# Redesigning a minibinder for a Paenibacillus phage neck terminator protein

The target is a phage neck terminator protein from Paenibacillus.

Target sequence: MIPYVDIRLALVTGLAEQLGVIIVPMNDIGEVPEYPFVTYDFLEPSGERIGFPTVFVEGNELKHVETVIFSVSLQTYAADRAGSVELALRIRDWLMTEGHWQLKDAVGVVVTNIGSIDNRDIQLGDEWERRHGFEVDFRTTNIIIRPIESLEIVNLKGVESIG

Starting minibinder: HDDADLRRRYRALRRQYRAFIDRIAEALSQQARRASRQSHESKSERRRRRRALLRQIFQAESQAFQRFMQAKAELRHQ

Here is the predicted structure of the unmutated complex.
Amino acid sequence: MIPYVDIRLALVTGLAEQLGVIIVPMNDIGEVPEYPFVTYDFLEPSGERIGFPTVFVEGNELKHVETVIFSVSLQTYAADRAGSVELALRIRDWLMTEGHWQLKDAVGVVVTNIGSIDNRDIQLGDEWERRHGFEVDFRTTNIIIRPIESLEIVNLKGVESIG
Amino acid sequence: HDDADLRRRYRALRRQYRAFIDRIAEALSQQARRASRQSHESKSERRRRRRALLRQIFQAESQAFQRFMQAKAELRHQ
């Protein structure tokens, strides 16, 4: 099982510690924070699988191991354009450096791509929302374990390819 | 080549995603302008209305992001 809750916590805690701002989910924001703040949005926990699982027996367990890719959309919000871009650059720098190692060590998640930072200003009525955003791709390993309980063990070797 | 074609399709999907968000933001901006003209809102009322519009935009952006990434994943499986 992909530890979605643990991954989310590691990312949000790391961002909050690095930036000193409020980090909230875009899809369930509740009250909109005061500037500056950051929103995050995860893809569905199922993610994108790469290839077929590797299946093997280790001890009394049947293990399926697969690579999963998922993405997070990050957006920064500030009172002016310079503030929103600076916040986005700080996130990008963290993900490329200390954040990269922190996520790998804490939750086994590897940053594989950091998208271009784009201006995402929108006008609502007579006022502007100053924002920047980008997408980050991650890779992780999903391990699915089933106990093997007797001589009724079926040879459920994983399909490494479908031919 | 498959890689060059895939990258081109990803760029097209990204453009569609951005255009969709821009259209929603434009529609909500028009709604906000109408509301402002029809009433002389206090600062508090204007802030509440603006926050409600922002939540609508966030919901639309999240849905568009999910669709974009799902379409991207489907292209990889071809």
């Amino acid at each position: 099982m992909i530890p979605y809750v643990d991954i989310r916590l590691a990312l949000v805690t790391g961002l909050a510690e690095q930036l000193g701002v409020i980090i909230v989910p875009m899809n369930d924001i509740g009250e909109v924070p005061e500037y500056p703040f950051v929103t995050y949005d995860f893809l569905e926990p199922s993610g994108e699988r790469i290839g077929f699982p590797t299946v093997f027996v280790e001890g009394n367990e049947l293990k399926h191991v697969e690579t999963v890719i998922f993405s997070v959309s990050l957006q920064t919000y500030a009172a002016d354009r310079a503030g929103s871009v600076e916040l986005a650059l700080r996130i990008r720098d963290w993900l490329m450096t200390e954040g990269h190692w922190q996520l790998k060590d804490a939750v086994g998640v590897v940053v594989t791509n950091i998208g271009s930072i784009d201006n995402r200003d929108i006008q609502l009525g007579d006022e502007w929302e100053r924002r920047h955003g980008f997408e980050v791709d991650f890779r992780t390993t999903n391990i699915i374990i089933r106990p093997i309980e007797s001589l009724e063990i079926v040879n459920l070797k994983g399909v490494e390819s479908i031919g | 080549h498959d890689d060059a074609d895939l990258r081109r399709r990803y760029r097209a999907l990204r453009r569609q995603y951005r255009a969709f968000i821009d259209r929603i933001a434009e529609a909500l901006s028009q709604q906000a302008r109408r509301a402002s003209r029809q009433s002389h809102e206090s600062k508090s009322e204007r802030r509440r209305r603006r926050r409600a519009l922002l939540r609508q935009i966030f919901q639309a952006e999240s849905q568009a992001f999910q669709r974009f990434m799902q379409a991207k994943a489907e292209l990889r499986h071809q």

All structures and binding outcomes here were predicted computationally, and none was measured.

## 1. Y17K

Y17K, in the binder's first helix, was predicted to boost binding. Tyrosine had only grazed the target's Arg120 and Glu135, whereas lysine formed a salt bridge with Glu135, taking over from binder Arg14. That pairing may have outweighed lying near the positive Arg120. This design became the parent sequence, the base for further substitutions.

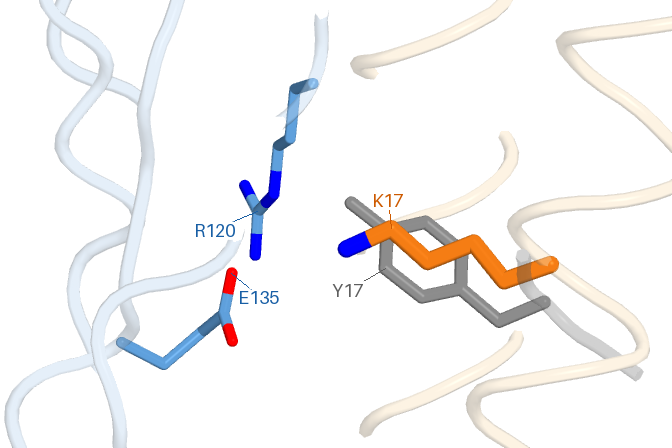
Y17K near Arg120 and Glu135, with the old side chain in gray, the new in orange and target residues in blue. Here and below, any dashes link polar atoms that lie close in one sampled model; a bond that most other predictions lack is treated as absent in the text.

## 2. I57S and F65Y

Together, I57S and F65Y in the second helix were predicted to destabilize the complex severely. In the parent, Ile57 lay against target Ile122 and Leu124, while Phe65 covered a strand surface including Leu43, Val72 and Ser73. Both substitutions added polarity at packed positions, but no reliable pose emerged to show what happened.

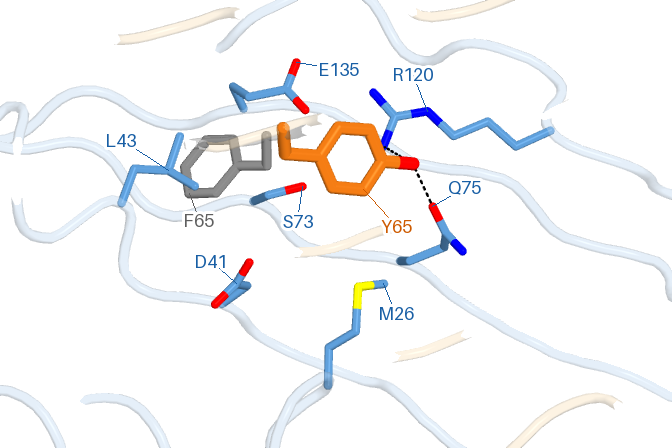
F65Y with target residues including Asp41, Leu43, Ser73 and Glu135.

## 3. L54K

L54K, in the second helix, was far inferior by the score. Leucine had nestled against target Val32, Leu124 and Glu129. Lysine gained a salt bridge to Glu129 and a hydrogen bond to Tyr35, but binder Arg50 lost its hold on target Leu124. The new bonds probably could not repay the cost of putting a charge in a partly greasy site.

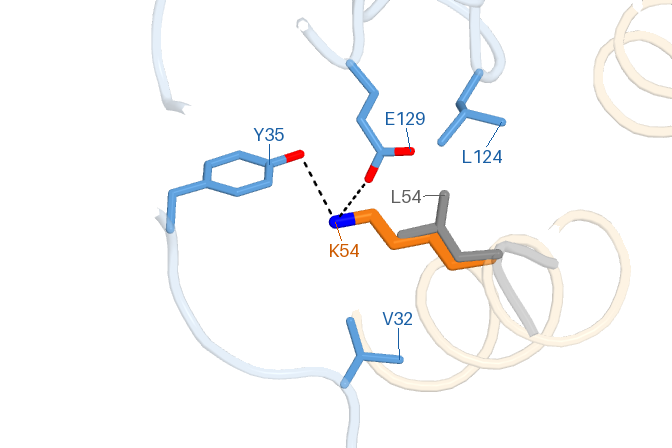
L54K among target Val32, Tyr35, Leu124 and Glu129.

## 4. F65Q and Q66Y

The second-helix pair F65Q and Q66Y was predicted to diminish binding sharply. Of the broad target patch under Phe65, glutamine reached only Asp41. Next door, Gln66 had hydrogen-bonded to the backbone of target Phe42 and Glu44, while tyrosine found no stable partner. Either loss could have mattered.

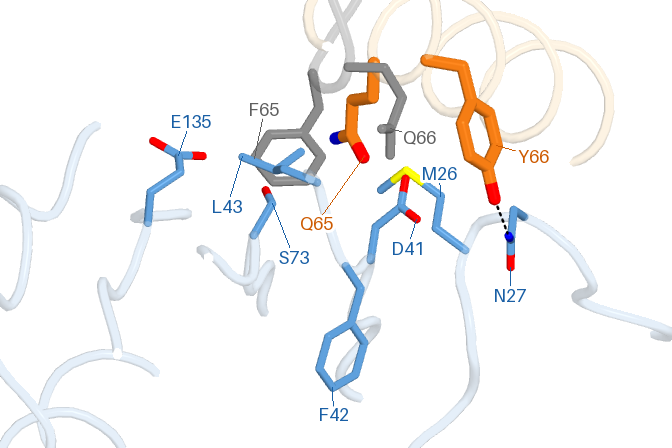
F65Q and Q66Y near target Asp41, Phe42, Leu43 and Ser73.

## 5. R50L

A drop in binding was predicted for R50L, in the second helix. Arginine had made salt bridges with target Glu127 and Glu129 and a hydrogen bond to the Leu124 backbone. Leucine merely rested against Glu127, suggesting that this acidic spot rewards a long, positive side chain.

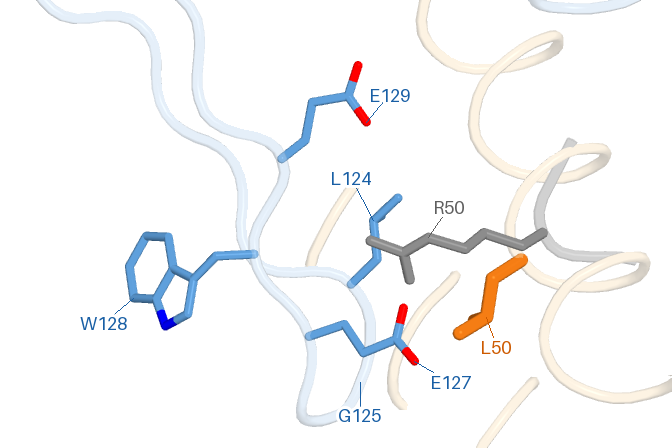
R50L beside target Leu124, Glu127 and Glu129.

## 6. Q66Y

On its own, Q66Y was predicted to destabilize the complex. Tyrosine still touched target Leu43 but lacked glutamine's hydrogen bonds to the Phe42 and Glu44 backbone, which an amide is well suited to make. The setback was smaller than in design 4, implying that F65Q had added to the damage there.

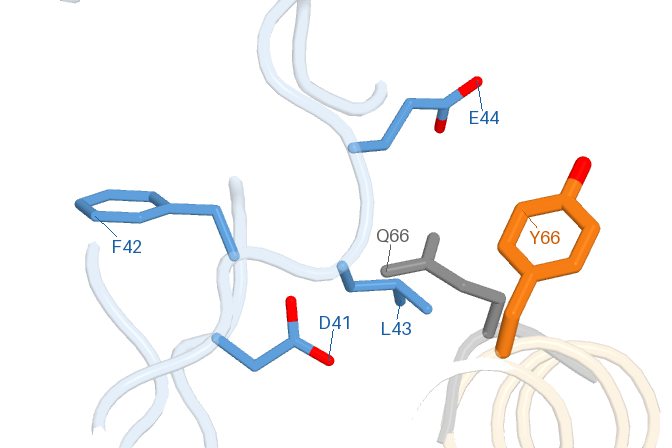
Q66Y next to target Asp41, Phe42, Leu43 and Glu44.

## 7. A25L and F65G

Combining A25L in the first helix with F65G in the second gave a design inferior by the score. Leucine met target Ile122 just as alanine had, while glycine left the Phe65 patch almost bare. Lost packing was a plausible cause, though the contacts did not explain why this design suffered less than design 4.

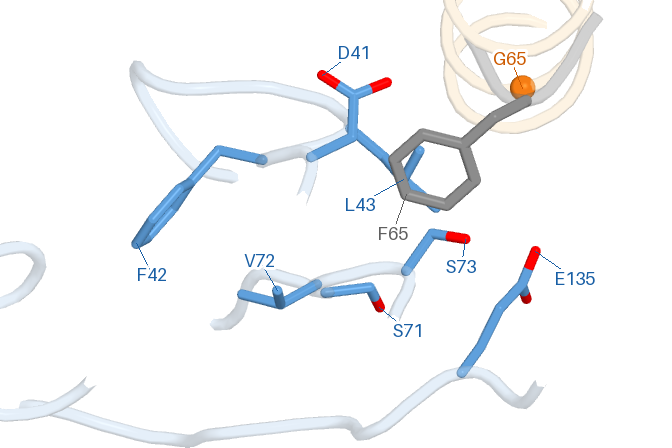
F65G over the target patch that includes Leu43, Val72, Ser73 and Glu135.

## 8. R50L and L54K

R50L and L54K together were predicted to diminish binding greatly. Lys54 paired with target Glu129, but Leu50 could form no salt bridges and only leaned on target Leu124. Each substitution had been unfavorable alone, and moving the positive charge one helical turn along rescued neither.

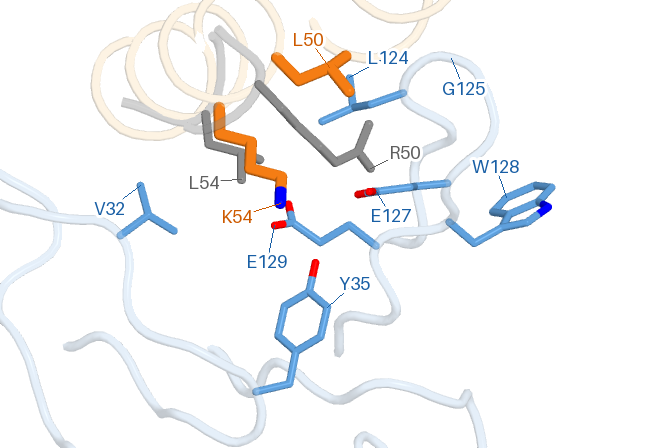
R50L and L54K near target Val32, Leu124, Glu127 and Glu129.

## 9. R55S and Q66A

With R55S and Q66A, both in the second helix, the complex was predicted to be much less stable. Arg55 had lain along target Ile29 and hydrogen-bonded to the Gly30 backbone. Serine and alanine seemed too short to reach the backbone partners of Arg55 and Gln66, and only brushed the target. Their separate costs remained unknown.

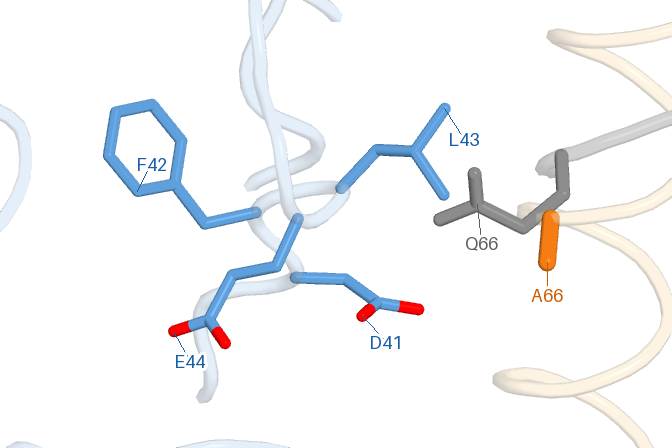
Q66A facing target Asp41, Phe42, Leu43 and Glu44.

## 10. L53W and I57D

The design carrying L53W and I57D in the second helix was far inferior by the score. Leu53 and Ile57 had both contacted target Leu124, with Ile57 also reaching Ile122. A bulky ring and a negative charge may each have suited this hydrophobic surface poorly, but the pose was too uncertain to tell.

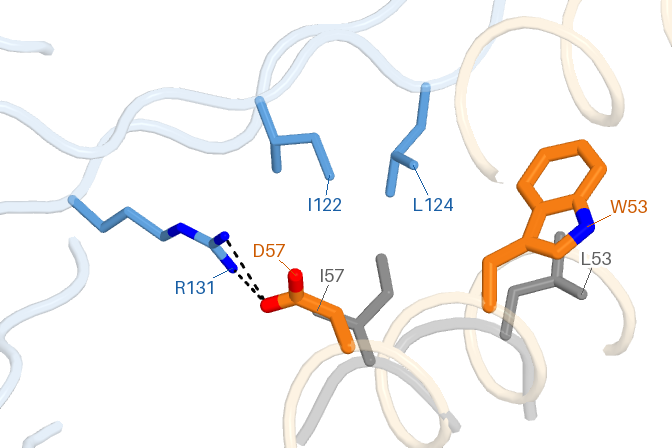
L53W and I57D with target Ile122, Leu124 and Arg131.

## 11. K17E and S29K

K17E and S29K, in the first helix, were predicted to weaken binding drastically. The first put a negative charge where lysine had paired with target Glu135. The second removed a small hydroxyl that hydrogen-bonded to the backbone of target Gln123 and Gly125. Repulsion and crowding were possible causes, though no dependable pose was obtained.

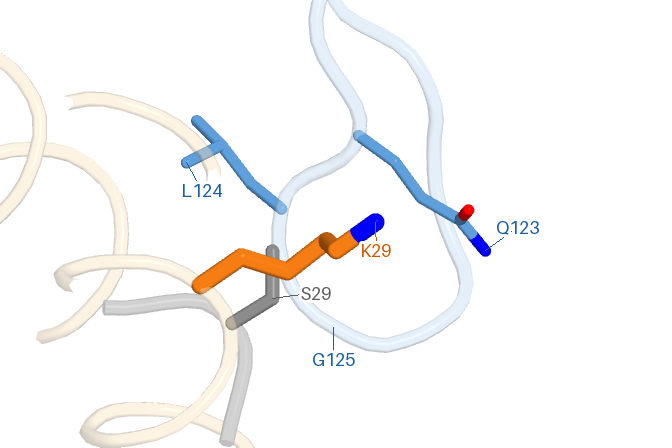
S29K beside target Gln123, Leu124 and Gly125.

## 12. A25P and Q66Y

Pairing A25P with Q66Y was predicted to destabilize the complex strongly. Tyr66 again lacked glutamine's backbone bonds, and Pro25 kept alanine's contact with target Ile122. Since the result was worse than Q66Y alone, proline likely added a cost, perhaps by distorting the first helix.

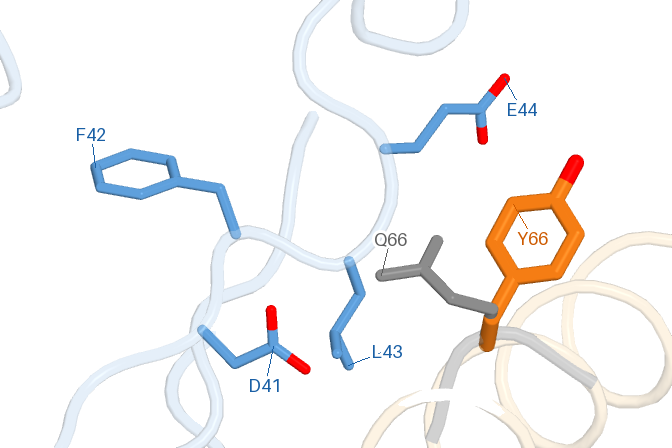
Q66Y against target Asp41, Phe42, Leu43 and Glu44.

## 13. A25Y and Q66R

A large fall in predicted binding followed A25Y and Q66R. Tyr25 stayed on target Ile122 and added a hydrogen bond to Arg131. Arg66 formed a salt bridge with target Asp41 and kept the Phe42 backbone bond, but lost the one to Glu44. Binder Arg18 and Ser29 also lost bonds to the target backbone, so the larger side chains may have disturbed the fit.

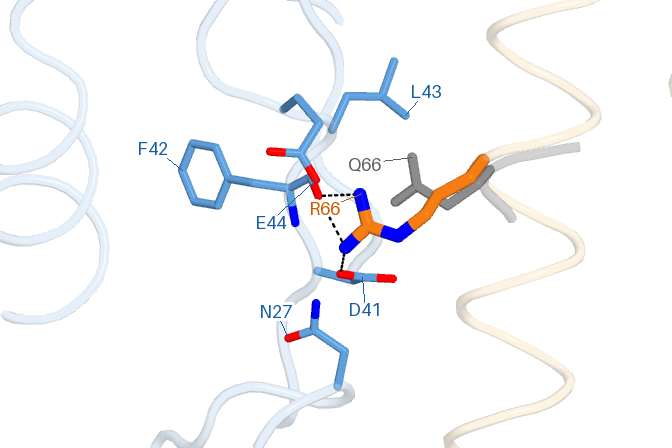
Q66R with target Asn27, Asp41, Phe42, Leu43 and Glu44.

## 14. F58I and M69G

F58I and M69G, in the second helix, were predicted to stabilize the complex. Isoleucine kept phenylalanine's hydrophobic contacts with target Met26, Ile29, Phe37 and Tyr77, though not Val32. Glycine gave up most of methionine's contact with target Leu43 and Ser71.

Meanwhile, binder Gln66 gained a hydrogen bond to target Asp41, and binder Gln70 one to the Glu44 backbone. Less bulk may have let the helix settle better, although neither substitution was tested alone. Both entered the parent sequence.

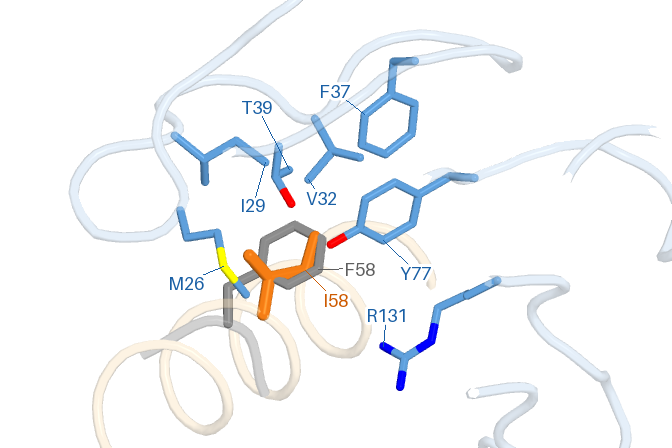
F58I among target Met26, Ile29, Val32, Phe37 and Tyr77.

## 15. S36K and E61D

S36K in the first helix and E61D in the second were together predicted to boost binding. Ser36 had no lasting contact, whereas lysine reached target Asp126 to form a salt bridge. The shorter Asp61 preserved glutamate's links to target Gln75 and Arg131, and binder Arg18 gained a salt bridge to target Asp118. Better charge pairing may explain the joint gain, and both substitutions joined the parent sequence.

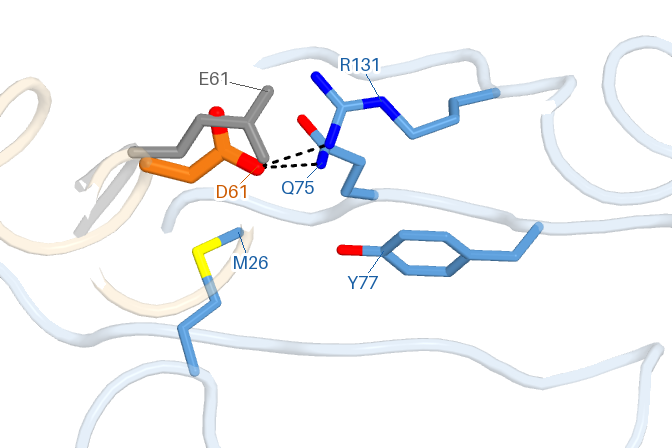
E61D near target Met26, Gln75, Tyr77 and Arg131.

## 16. F65L and H77S

F65L with H77S, both in the second helix, was far inferior by the score. Leucine touched target Met26 and Ser73 but abandoned most of the patch under phenylalanine. Serine lost histidine's packing and hydrogen bond with target Glu48. Hydrophobicity alone may not replace the flat ring at position 65, although H77S could share the blame.

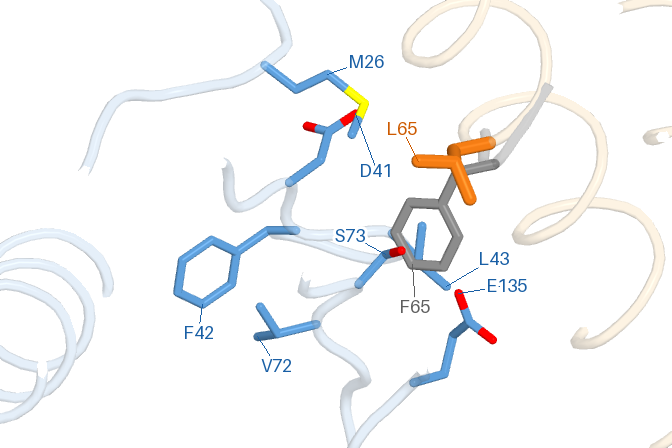
F65L with target Met26, Asp41, Leu43, Ser73 and Glu135.

## 17. L28G and R33A

The first-helix substitutions L28G and R33A were predicted to diminish binding substantially. Glycine lost most of leucine's contact with target Leu124, while alanine gave up only a faint touch on target Gly125. The salt bridges of binder Lys17 and Arg18 also vanished, suggesting that the helix had shifted or loosened.

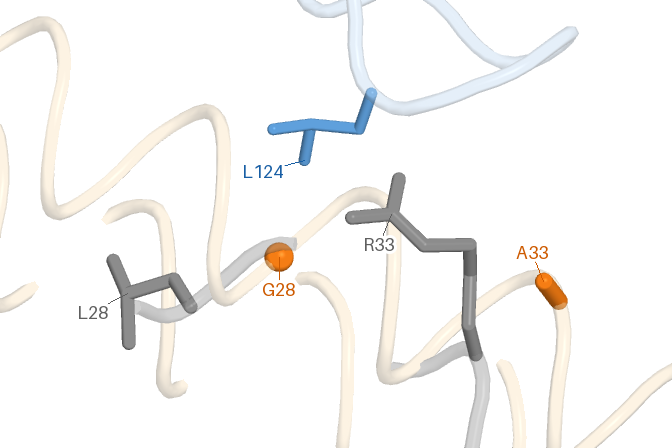
L28G and R33A near target Leu124, with the old binder overlaid on the new pose.

## The resulting sequence

Design 15 was the best overall, carrying Y17K, S36K, F58I, E61D and M69G. It was far superior to the starting minibinder by the score, and its interface was predicted with confidence.

Final sequence: HDDADLRRRYRALRRQKRAFIDRIAEALSQQARRAKRQSHESKSERRRRRRALLRQIIQADSQAFQRFGQAKAELRHQ

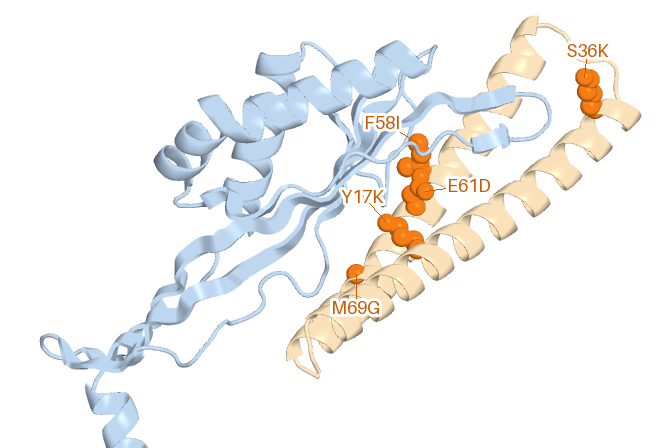
The final complex, with the target in pale blue, the binder in pale orange and side chains changed from the start as orange spheres.

## What this target wants

The predictions favor a hydrophobic core of contacts: binder Ala25, Leu28, Leu53 and Ile57 around target Ile122 and Leu124, Leu54 against target Val32, and Ile58 against target Met26, Ile29, Phe37 and Tyr77. Phenylalanine appears best at position 65, where every replacement lost ground, though always alongside another substitution.

Around that core, they favor matched charges: binder Lys17 with target Glu135, Lys36 with Asp126, Arg50 with Glu127 and Glu129, and Asp61 with Arg131. Binder Ser29, Arg55 and Gln66 supply hydrogen bonds to the target's backbone.

The clearest things to avoid, each tested alone, are lysine at binder position 54, leucine at 50 and tyrosine at 66. Paired substitutions also argue against polar residues at 57, proline at 25 and glycine at 28. A new salt bridge was no guarantee of better predicted binding, and the favored designs added theirs while keeping the hydrophobic core largely intact.